Student: The target is an MBL fold metallo-hydrolase from Eubacterium: MSEIKIKKMILGVIDTNLYIVYDNDKKEAVIIDPADEPGRIMNAIKKLDVKPVAIFLTHGHYDHILAANFIKNYYHIPIVAHNREKTLLKNSNLNLSAENDCSTKVYPDIFVKDKEEVEVGGMTFKVFYTPGHTAGSCCYYMESEKIMFSGDTMFAGTCGRCDLPTGDPVRMAKSIEKLLKLSDEVVVFPGHGDQTVIGIERFYYQW

The starting nanobody, numbered sequentially, is: QVQLQESGGGLVQAGGSLRLSCAASGNTYRLLLMGWYRQAPGKEREFVAAIPSGRPPKYADSVKGRFTISRDNAKNTVYLQMNSLKPEDTAVYYCASLFGRYWGQGTQVTVSS

Here is the predicted structure of the unmutated complex.
């Protein structure tokens, strides 16, 4: 079994984590949350010598999507998002891009649903629907690797805010409860800040 | 991949001290939680101590106040300082990462009366 590699880049004005995820043998990569600065993303792809095959969005806030259209068009690859994020992604007021002077609309090519498995680049991602930060927030879970990309649902020691348009603190609490049922060794790669582990979050922090 | 190699075990008299080391290598995100477990003859492997990166350590009740876990991130090395050793501490001590997803080969600690 080939090793899965993860390249983290901190991009944009509020330090959003982008992840380039690829199988080391196949060199086909998924780009998760192409936050901003497409030139830096393209340079990293070149240095890694990988072929992008899809863009995955954890949610549609501006700071996770500013480079999405550029990267899609440059590499001719689809944008994947949860079907419940569609309205937020196409509305620059709901995705907060308008109020941040970077009006952007994103139209995903492929919509996914809870528990759906997406196979791409020799990799399998299970979708967890995790509303709360936004109505269509989701996580991408690689069960074989015991790693999860949580966007702004779960951070190290905290969760994403729920007071923006389409946010819901009651749904966030249920989403976090669902994620905490994963096995202890699952490593979490959040949309902001440092990675954590489900067992650390369950054991050391009160949720 | 993660590789874990323990050292520092041996024979010590009751009341004595030993310091175990665990040299770790591999993907840094798989080393976020490091710990020590032990297995006495005829018993199941049991938790001793854990230290998450950037978080306070946790200890089994049986070793609190006597054992101290620490880590040196520059050397990717985890230590277990064992003081006031008792014959009941006799076991093979295993370094582990991520709640036992990866294990070292173990190092023998024997505490004589």
């Amino acid at each position: 079994m080939s090793e899965i590699k993860i390249k983290k880049m901190i991009l944009g004005v509020i330090d959003t984590n982008l992840y380039i995820v690829y199988d080391n043998d196949k060199k086909e990569a998924v780009i998760i949350d192409p936050a901003d600065e497409p030139g830096r993303i393209m340079n990293a792809i070149k240095k890694l010598d990988v072929k992008p095959v899809a863009i995955f969005l954890t949610h549609g806030h501006y700071d996770h999507i500013l480079a999405a259209n550029f990267i899609k068009n440059y590499y001719h690859i689809p944008i994947v998002a949860h079907n419940r994020e569609k309205t937020l992604l196409k509305n620059s007021n709901l995705n907060l891009s308008a109020e941040n002077d970077c009006s952007t609309k994103v139209y995903p090519d492929i919509f996914v649903k809870d528990k759906e498995e997406v196979e791409v680049g020799g990799m399998t991602f299970k979708v967890f629907y995790t509303p709360g930060h936004t109505a269509g927030s989701c996580c991408y879970y690689m069960e074989s690797e015991k790693i999860m990309f949580s966007g702004d649902t779960m951070f190290a020691g905290t969760c994403g805010r729920c007071d923006l348009p389409t946010g819901d603190p009651v749904r966030m609490a249920k989403s976090i409860e669902k994620l905490l049922k994963l096995s202890d060794e699952v490593v979490v790669f959040p949309g902001h800040g440092d990675q954590t582990v489900i067992g650390i979050e369950r054991f050391y922090y009160q949720w | 991949q993660v590789q874990l190699q323990e050292s520092g075990g041996g024979l010590v008299q009751a009341g004595g001290s030993l310091r175990l080391s665990c040299a770790a290598s591999g993907n840094t995100y798989r080393l976020l939680l490091m710990g020590w477990y032990r297995q006495a003859p005829g018993k199941e492997r049991e938790f001793v101590a854990a230290i998450p990166s950037g978080r306070p350590p946790k200890y089994a009740d049986s070793v609190k106040g006597r054992f101290t876990i620490s880590r040196d991130n520059a050397k990717n090395t985890v230590y277990l300082q064992m003081n006031s050793l008792k014959p009941e501490d006799t076991a093979v001590y295993y370094c582990a990462s991520l709640f036992g997803r990866y294990w070292g080969q173990g190092t023998q600690v024997t505490v004589s009366s």

Tutor: All structures and binding effects here are computed predictions, with no experimental measurements behind them.

Student: Binder Arg55, in CDR2, grazes target Ala156, Gly157 and Glu201. Does tyrosine in its place help, hurt or make no difference?

Tutor: It is predicted to be about neutral, so the starting design remains our template, the best design so far. Tyr55 rests against target Ile200, Tyr204 and Tyr205, without evident benefit.

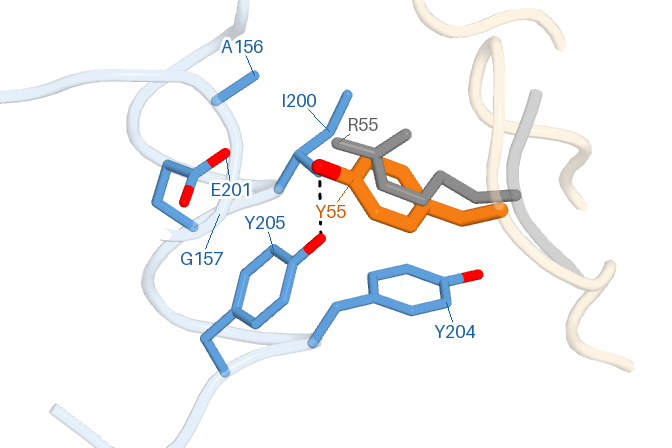
Tyrosine (orange) in place of Arg55 (gray), with target residues including Ile200, Tyr204 and Tyr205 in blue. These views use one predicted model apiece and draw its polar contacts as dashes; the discussion ignores those that don't recur across predictions.

Student: Binder Tyr29, in CDR1, lies against target Ile6, Ile147, Val187 and Phe189. Is isoleucine in its place favourable?

Tutor: No, the prediction is strongly unfavourable, and no reliable pose emerges. Hydrophobicity alone seems insufficient, perhaps because this nonpolar patch needs the reach of a ring.

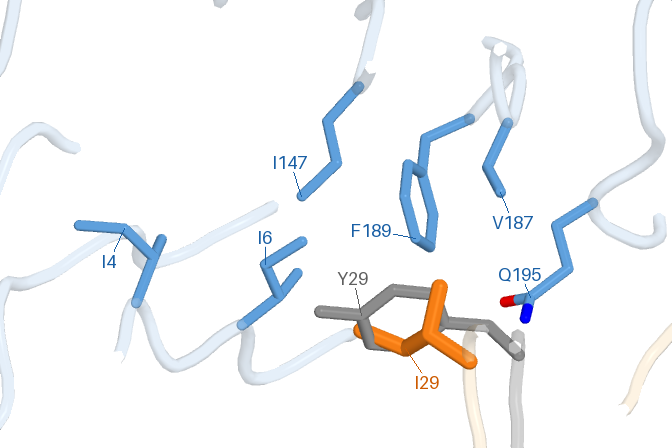
Isoleucine in place of Tyr29, with target Ile6, Ile147, Val187 and Phe189.

Student: Binder Pro57 only brushes target Tyr204. Does histidine in its place improve on the template?

Tutor: No, predicted binding declines. His57 makes no lasting target contact, and proline's rigidity may have helped shape CDR2.

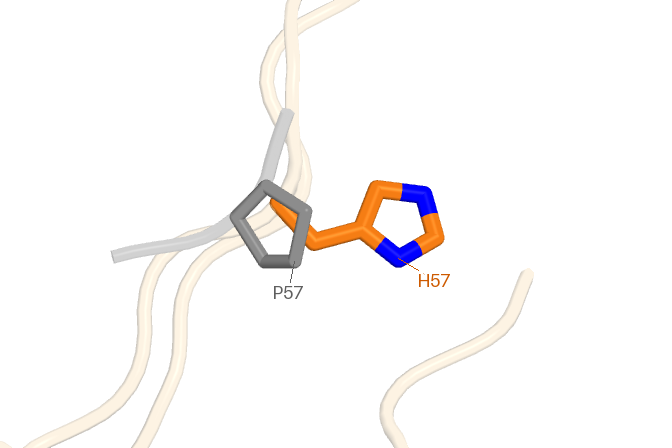
Histidine in place of Pro57, with no target residue near enough to draw.

Student: Binder Asn27 hydrogen-bonds to target Glu3. Does glycine in its place make the binder less effective?

Tutor: Yes, far less effective in the model, with no dependable pose. Losing the polar side chain or loosening CDR1 could be responsible.

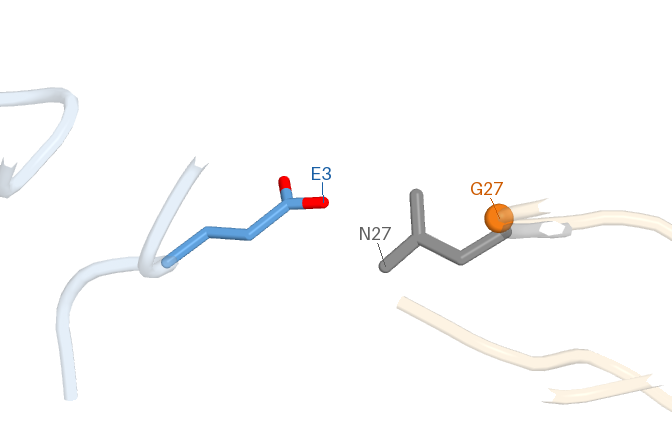
Glycine in place of Asn27, with target Glu3.

Student: Binder Leu98, in CDR3, touches target Glu185, Val187 and Val197. True or false: glycine in its place would outperform the template.

Tutor: False, it is expected to underperform badly, and its placement is uncertain. Removing the side chain probably leaves a gap over the two valines.

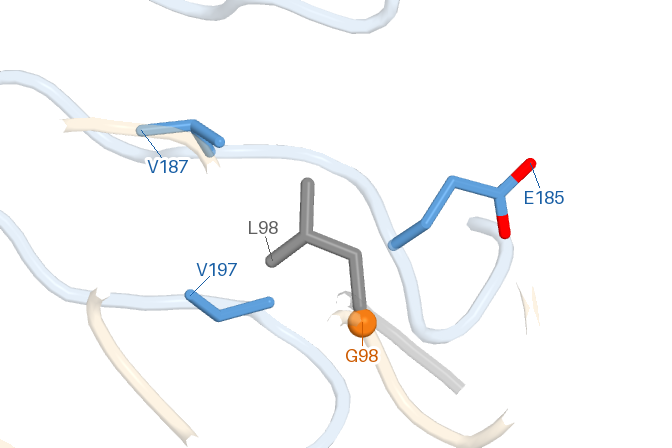
Glycine in place of Leu98, with target Glu185, Val187 and Val197.

Student: Assume asparagine in place of Leu32, tyrosine in place of Arg55 and lysine in place of Arg101. Leu32 meets target Gln195 and Val197, Arg55 has its glancing contacts, and Arg101 meets target Lys146 and Glu185. Is binding predicted to drop?

Tutor: Yes, it is predicted to drop steeply, with no trustworthy pose. Tyr55 is tolerated alone, so suspicion falls on the other two mutations, which this variant cannot separate.

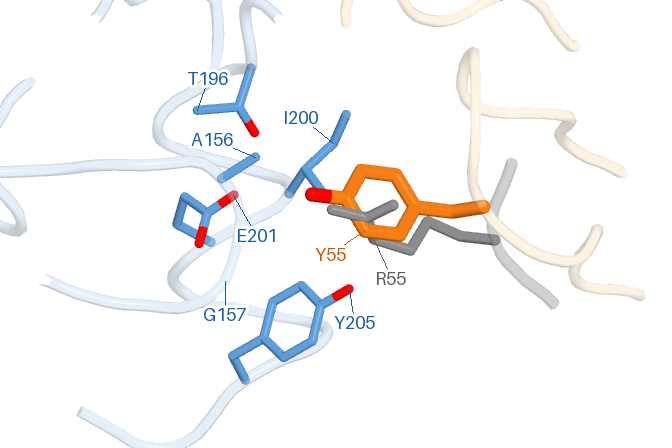
Tyrosine in place of Arg55, with target Thr196, Ile200, Glu201 and Tyr205.

Student: Binder Lys58 leans on target Phe203 and Tyr204. How does arginine in its place rate?

Tutor: About neutral by prediction, so the template stays. Arg58 touches just Phe203, and one long, positive side chain apparently serves as well as the other.

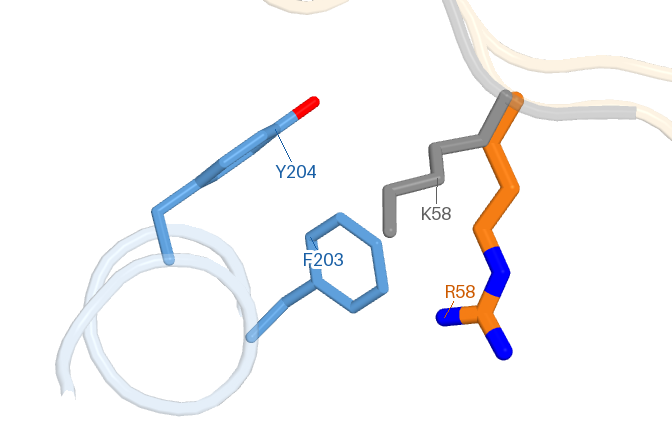
Arginine in place of Lys58, with target Phe203 and Tyr204.

Student: Take serine in place of Tyr29, glycine in place of Lys58 and tyrosine in place of Phe99. Tyr29 covers the target's nonpolar patch, Lys58 its Phe203 and Tyr204, and Phe99 its Asp184 and Gly199. Is that combination favourable?

Tutor: No, it is computed to be very unfavourable, and the pose is unresolved. Losing the Tyr29 ring is a plausible cause, given the isoleucine result, but any of the three could contribute.

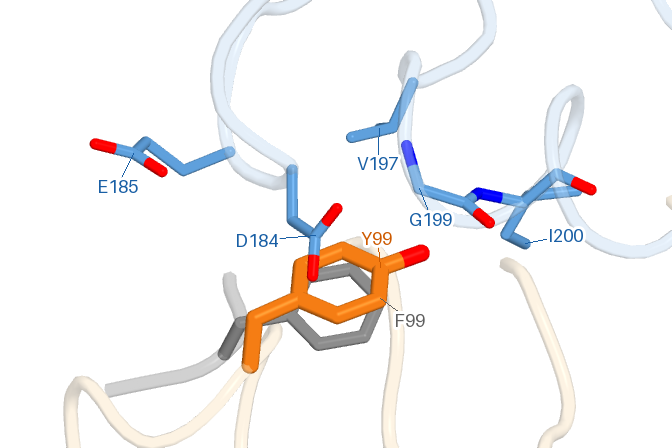
Tyrosine in place of Phe99, with target Asp184, Val197 and Gly199.

Student: Consider arginine in place of Asn27, phenylalanine in place of Lys58 and aspartate in place of Leu98. On the target, Asn27 reaches Glu3, Lys58 the aromatic pair, and Leu98 Glu185 and the valines. Does binding improve?

Tutor: No, modelled binding declines sharply, without a convincing pose. Aspartate would put negative charge beside target Glu185 and nonpolar surface, a likely penalty, though it is not isolated here.

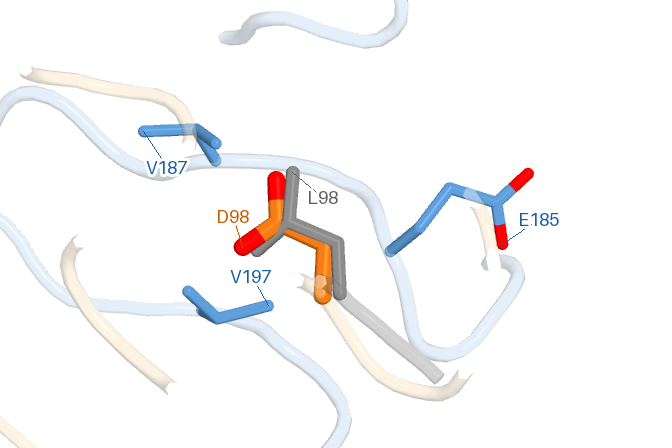
Aspartate in place of Leu98, with target Glu185, Val187 and Val197.

Student: What about methionine in place of Tyr29, with tryptophan in place of both Pro52 and Lys58? Pro52 sits on target Ile200 and Tyr204, Lys58 shares Tyr204, and Tyr29 covers the nonpolar patch. Is this binder less effective?

Tutor: Yes, predicted to be much less effective, and it cannot be placed reliably. Methionine may be a poor substitute for the ring, and two tryptophans may crowd Tyr204.

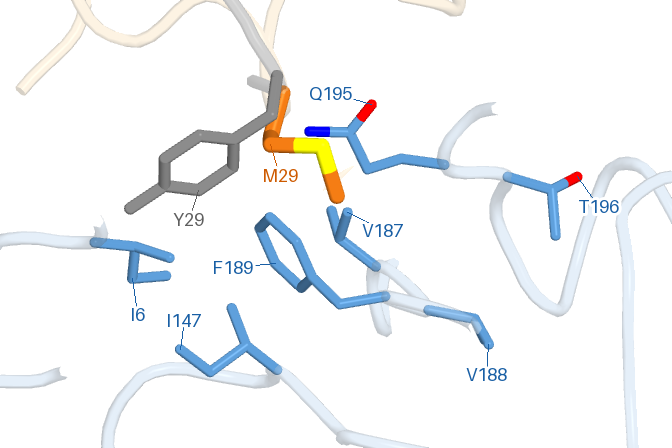
Methionine in place of Tyr29, overlaid on the template's pose, with target Ile6, Ile147, Val187 and Phe189.

Student: Take tyrosine in place of Leu32, serine in place of Ala50 and tryptophan in place of Phe99. Leu32 meets target Gln195 and Val197, Ala50 has no stable contact, and Phe99 meets target Asp184 and Gly199. True or false: this variant would beat the template.

Tutor: False, it is expected to underperform. With no settled pose, contacts cannot say why, although the larger side chains may fit poorly.

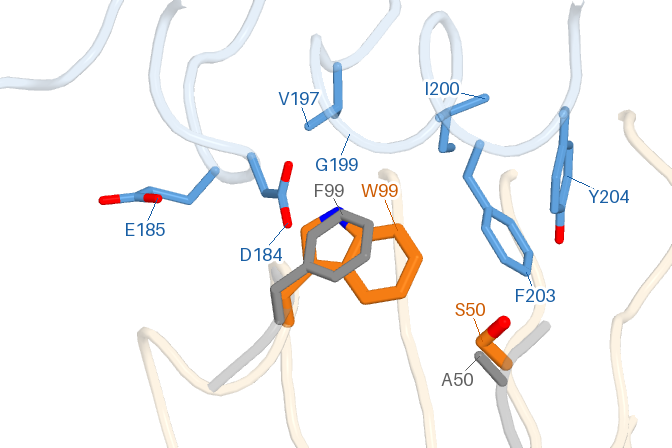
Tryptophan in place of Phe99 and serine in place of Ala50, with target Asp184, Gly199, Ile200 and Tyr204.

Student: Assume serine in place of Pro52, which touches target Ile200 and Tyr204. Is binding predicted to drop?

Tutor: Yes, it is predicted to drop, and the pose becomes uncertain. Proline probably supplies both a compact nonpolar surface and loop stiffness.

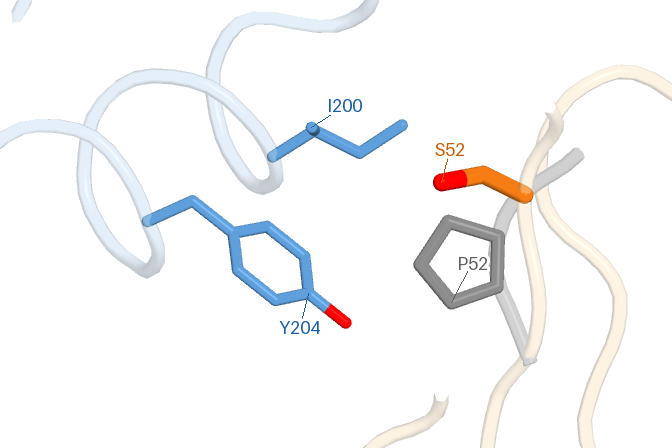
Serine in place of Pro52, with target Ile200 and Tyr204.

Student: Rate leucine in place of Phe99, the ring against target Asp184 and Gly199: helps, hurts or neutral?

Tutor: It hurts greatly in the prediction, leaving no reliable pose. A flat ring may lie against the backbone at Gly199 better than branched leucine can.

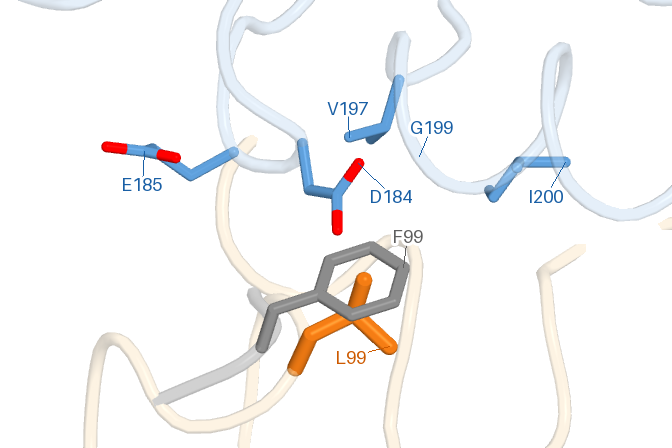
Leucine in place of Phe99, with target Asp184, Val197, Gly199 and Ile200.

Student: Binder Arg55 skims target Ala156, Gly157 and Glu201. Is asparagine in its place favourable?

Tutor: It is computed to be neither favourable nor harmful, so the template stands. Asn55 touches target Tyr204 and hydrogen-bonds to Tyr205, while binder Gln1 reaches target Glu3. Extra contacts need not improve predicted binding.

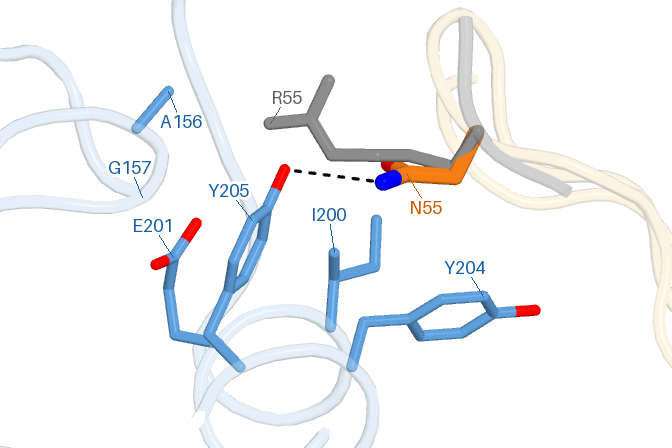
Asparagine in place of Arg55, with target Glu201, Tyr204 and Tyr205.

Student: Binder Leu32 rests on target Gln195 and Val197. Does phenylalanine in its place improve binding?

Tutor: Yes, predicted binding improves, and this variant becomes the template. Phe32 keeps both contacts and adds target Thr196 and Ile200, so broader packing may explain the gain. Hydrogen bonds also form from the binder's Tyr29 backbone to target Gln195, and from binder Arg55 to Thr196. Meanwhile, Tyr29 loses target Val187, and binder Lys58 loses target Phe203.

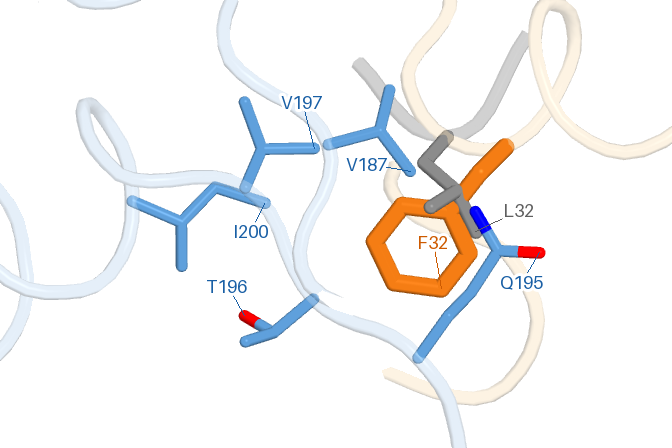
Phenylalanine in place of Leu32, with target Gln195, Thr196, Val197 and Ile200.

Student: Consider leucine in place of Phe32, glutamate in place of Leu33 and tyrosine in place of Arg55. Phe32 has those broader contacts, Leu33 touches target Ile200, and Arg55 now hydrogen-bonds to target Thr196 and forms a salt bridge with Glu201. Is this binder less effective?

Tutor: No, it is predicted to be far more effective, and it becomes the template. Leu32 touches target Gln195, Thr196 and Val197, Glu33 touches Ile200, and Tyr55 covers Ile200, Tyr204 and Tyr205. Binder Tyr29 regains target Val187 but loses hydrogen bonds to Gln195 and the Ile4 backbone, and binder Asn27 no longer rests on target Glu3.

With Leu32 restored, only Glu33 separates this from the neutral variant carrying Tyr55 alone. That points to Glu33, possibly in cooperation with Tyr55, although its contact with nonpolar Ile200 does not explain the gain.

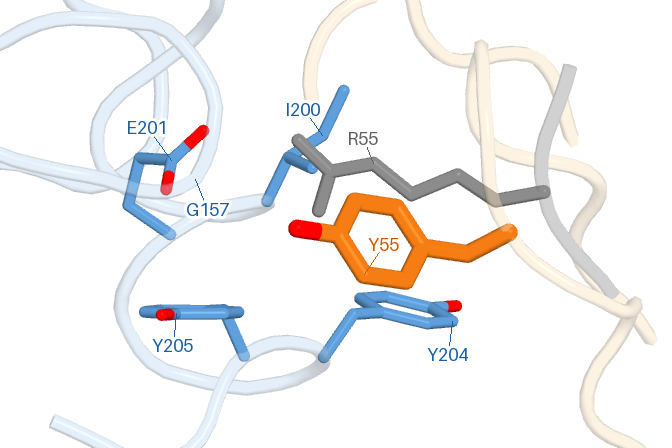
Tyrosine in place of Arg55, with the previous binder overlaid on the new pose beside target Ile200, Glu201, Tyr204 and Tyr205.

Student: Which design is best overall?

Tutor: The one with glutamate in place of Leu33 and tyrosine in place of Arg55. Its interface is modelled with confidence, and its predicted binding is far better than the starting design's.

Its sequence is: QVQLQESGGGLVQAGGSLRLSCAASGNTYRLLEMGWYRQAPGKEREFVAAIPSGYPPKYADSVKGRFTISRDNAKNTVYLQMNSLKPEDTAVYYCASLFGRYWGQGTQVTVSS

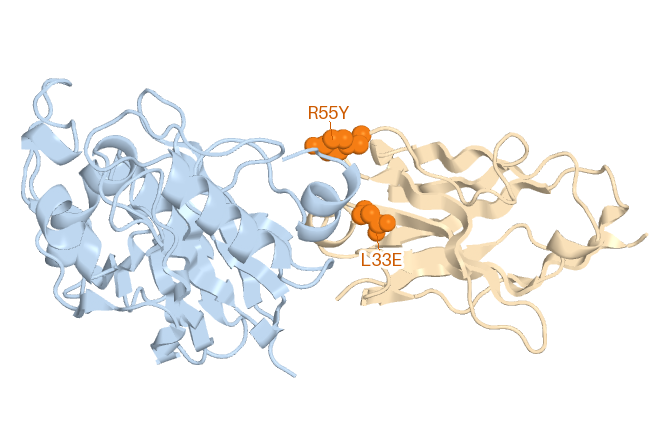
The whole final complex, with the target pale blue, the binder pale orange and side chains that differ from the start as orange spheres.

Student: What does this target want from a binder?

Tutor: The predictions favour three binder anchors: aromatic Tyr29 on target Ile6, Ile147, Val187 and Phe189; nonpolar Leu98 on target Val187 and Val197; and the Phe99 ring around target Gly199. In the best design, binder Arg30 adds a salt bridge to target Glu145 and binder Arg101 hydrogen-bonds to its backbone, though neither is varied alone.

Binder position 32 suits a nonpolar side chain, with phenylalanine better as a single mutation and leucine in the best design. Around target Ile200, the predictions favour Glu33 together with Tyr55. Position 55 is otherwise tolerant of the residues tried, and position 58 accepts lysine or arginine.

They also favour keeping the binder's Pro52, Pro57 and Asn27, perhaps for loop shape. What they argue against most strongly is trading the rings at 29 or 99 for aliphatic side chains, or putting glycine at 27 or 98.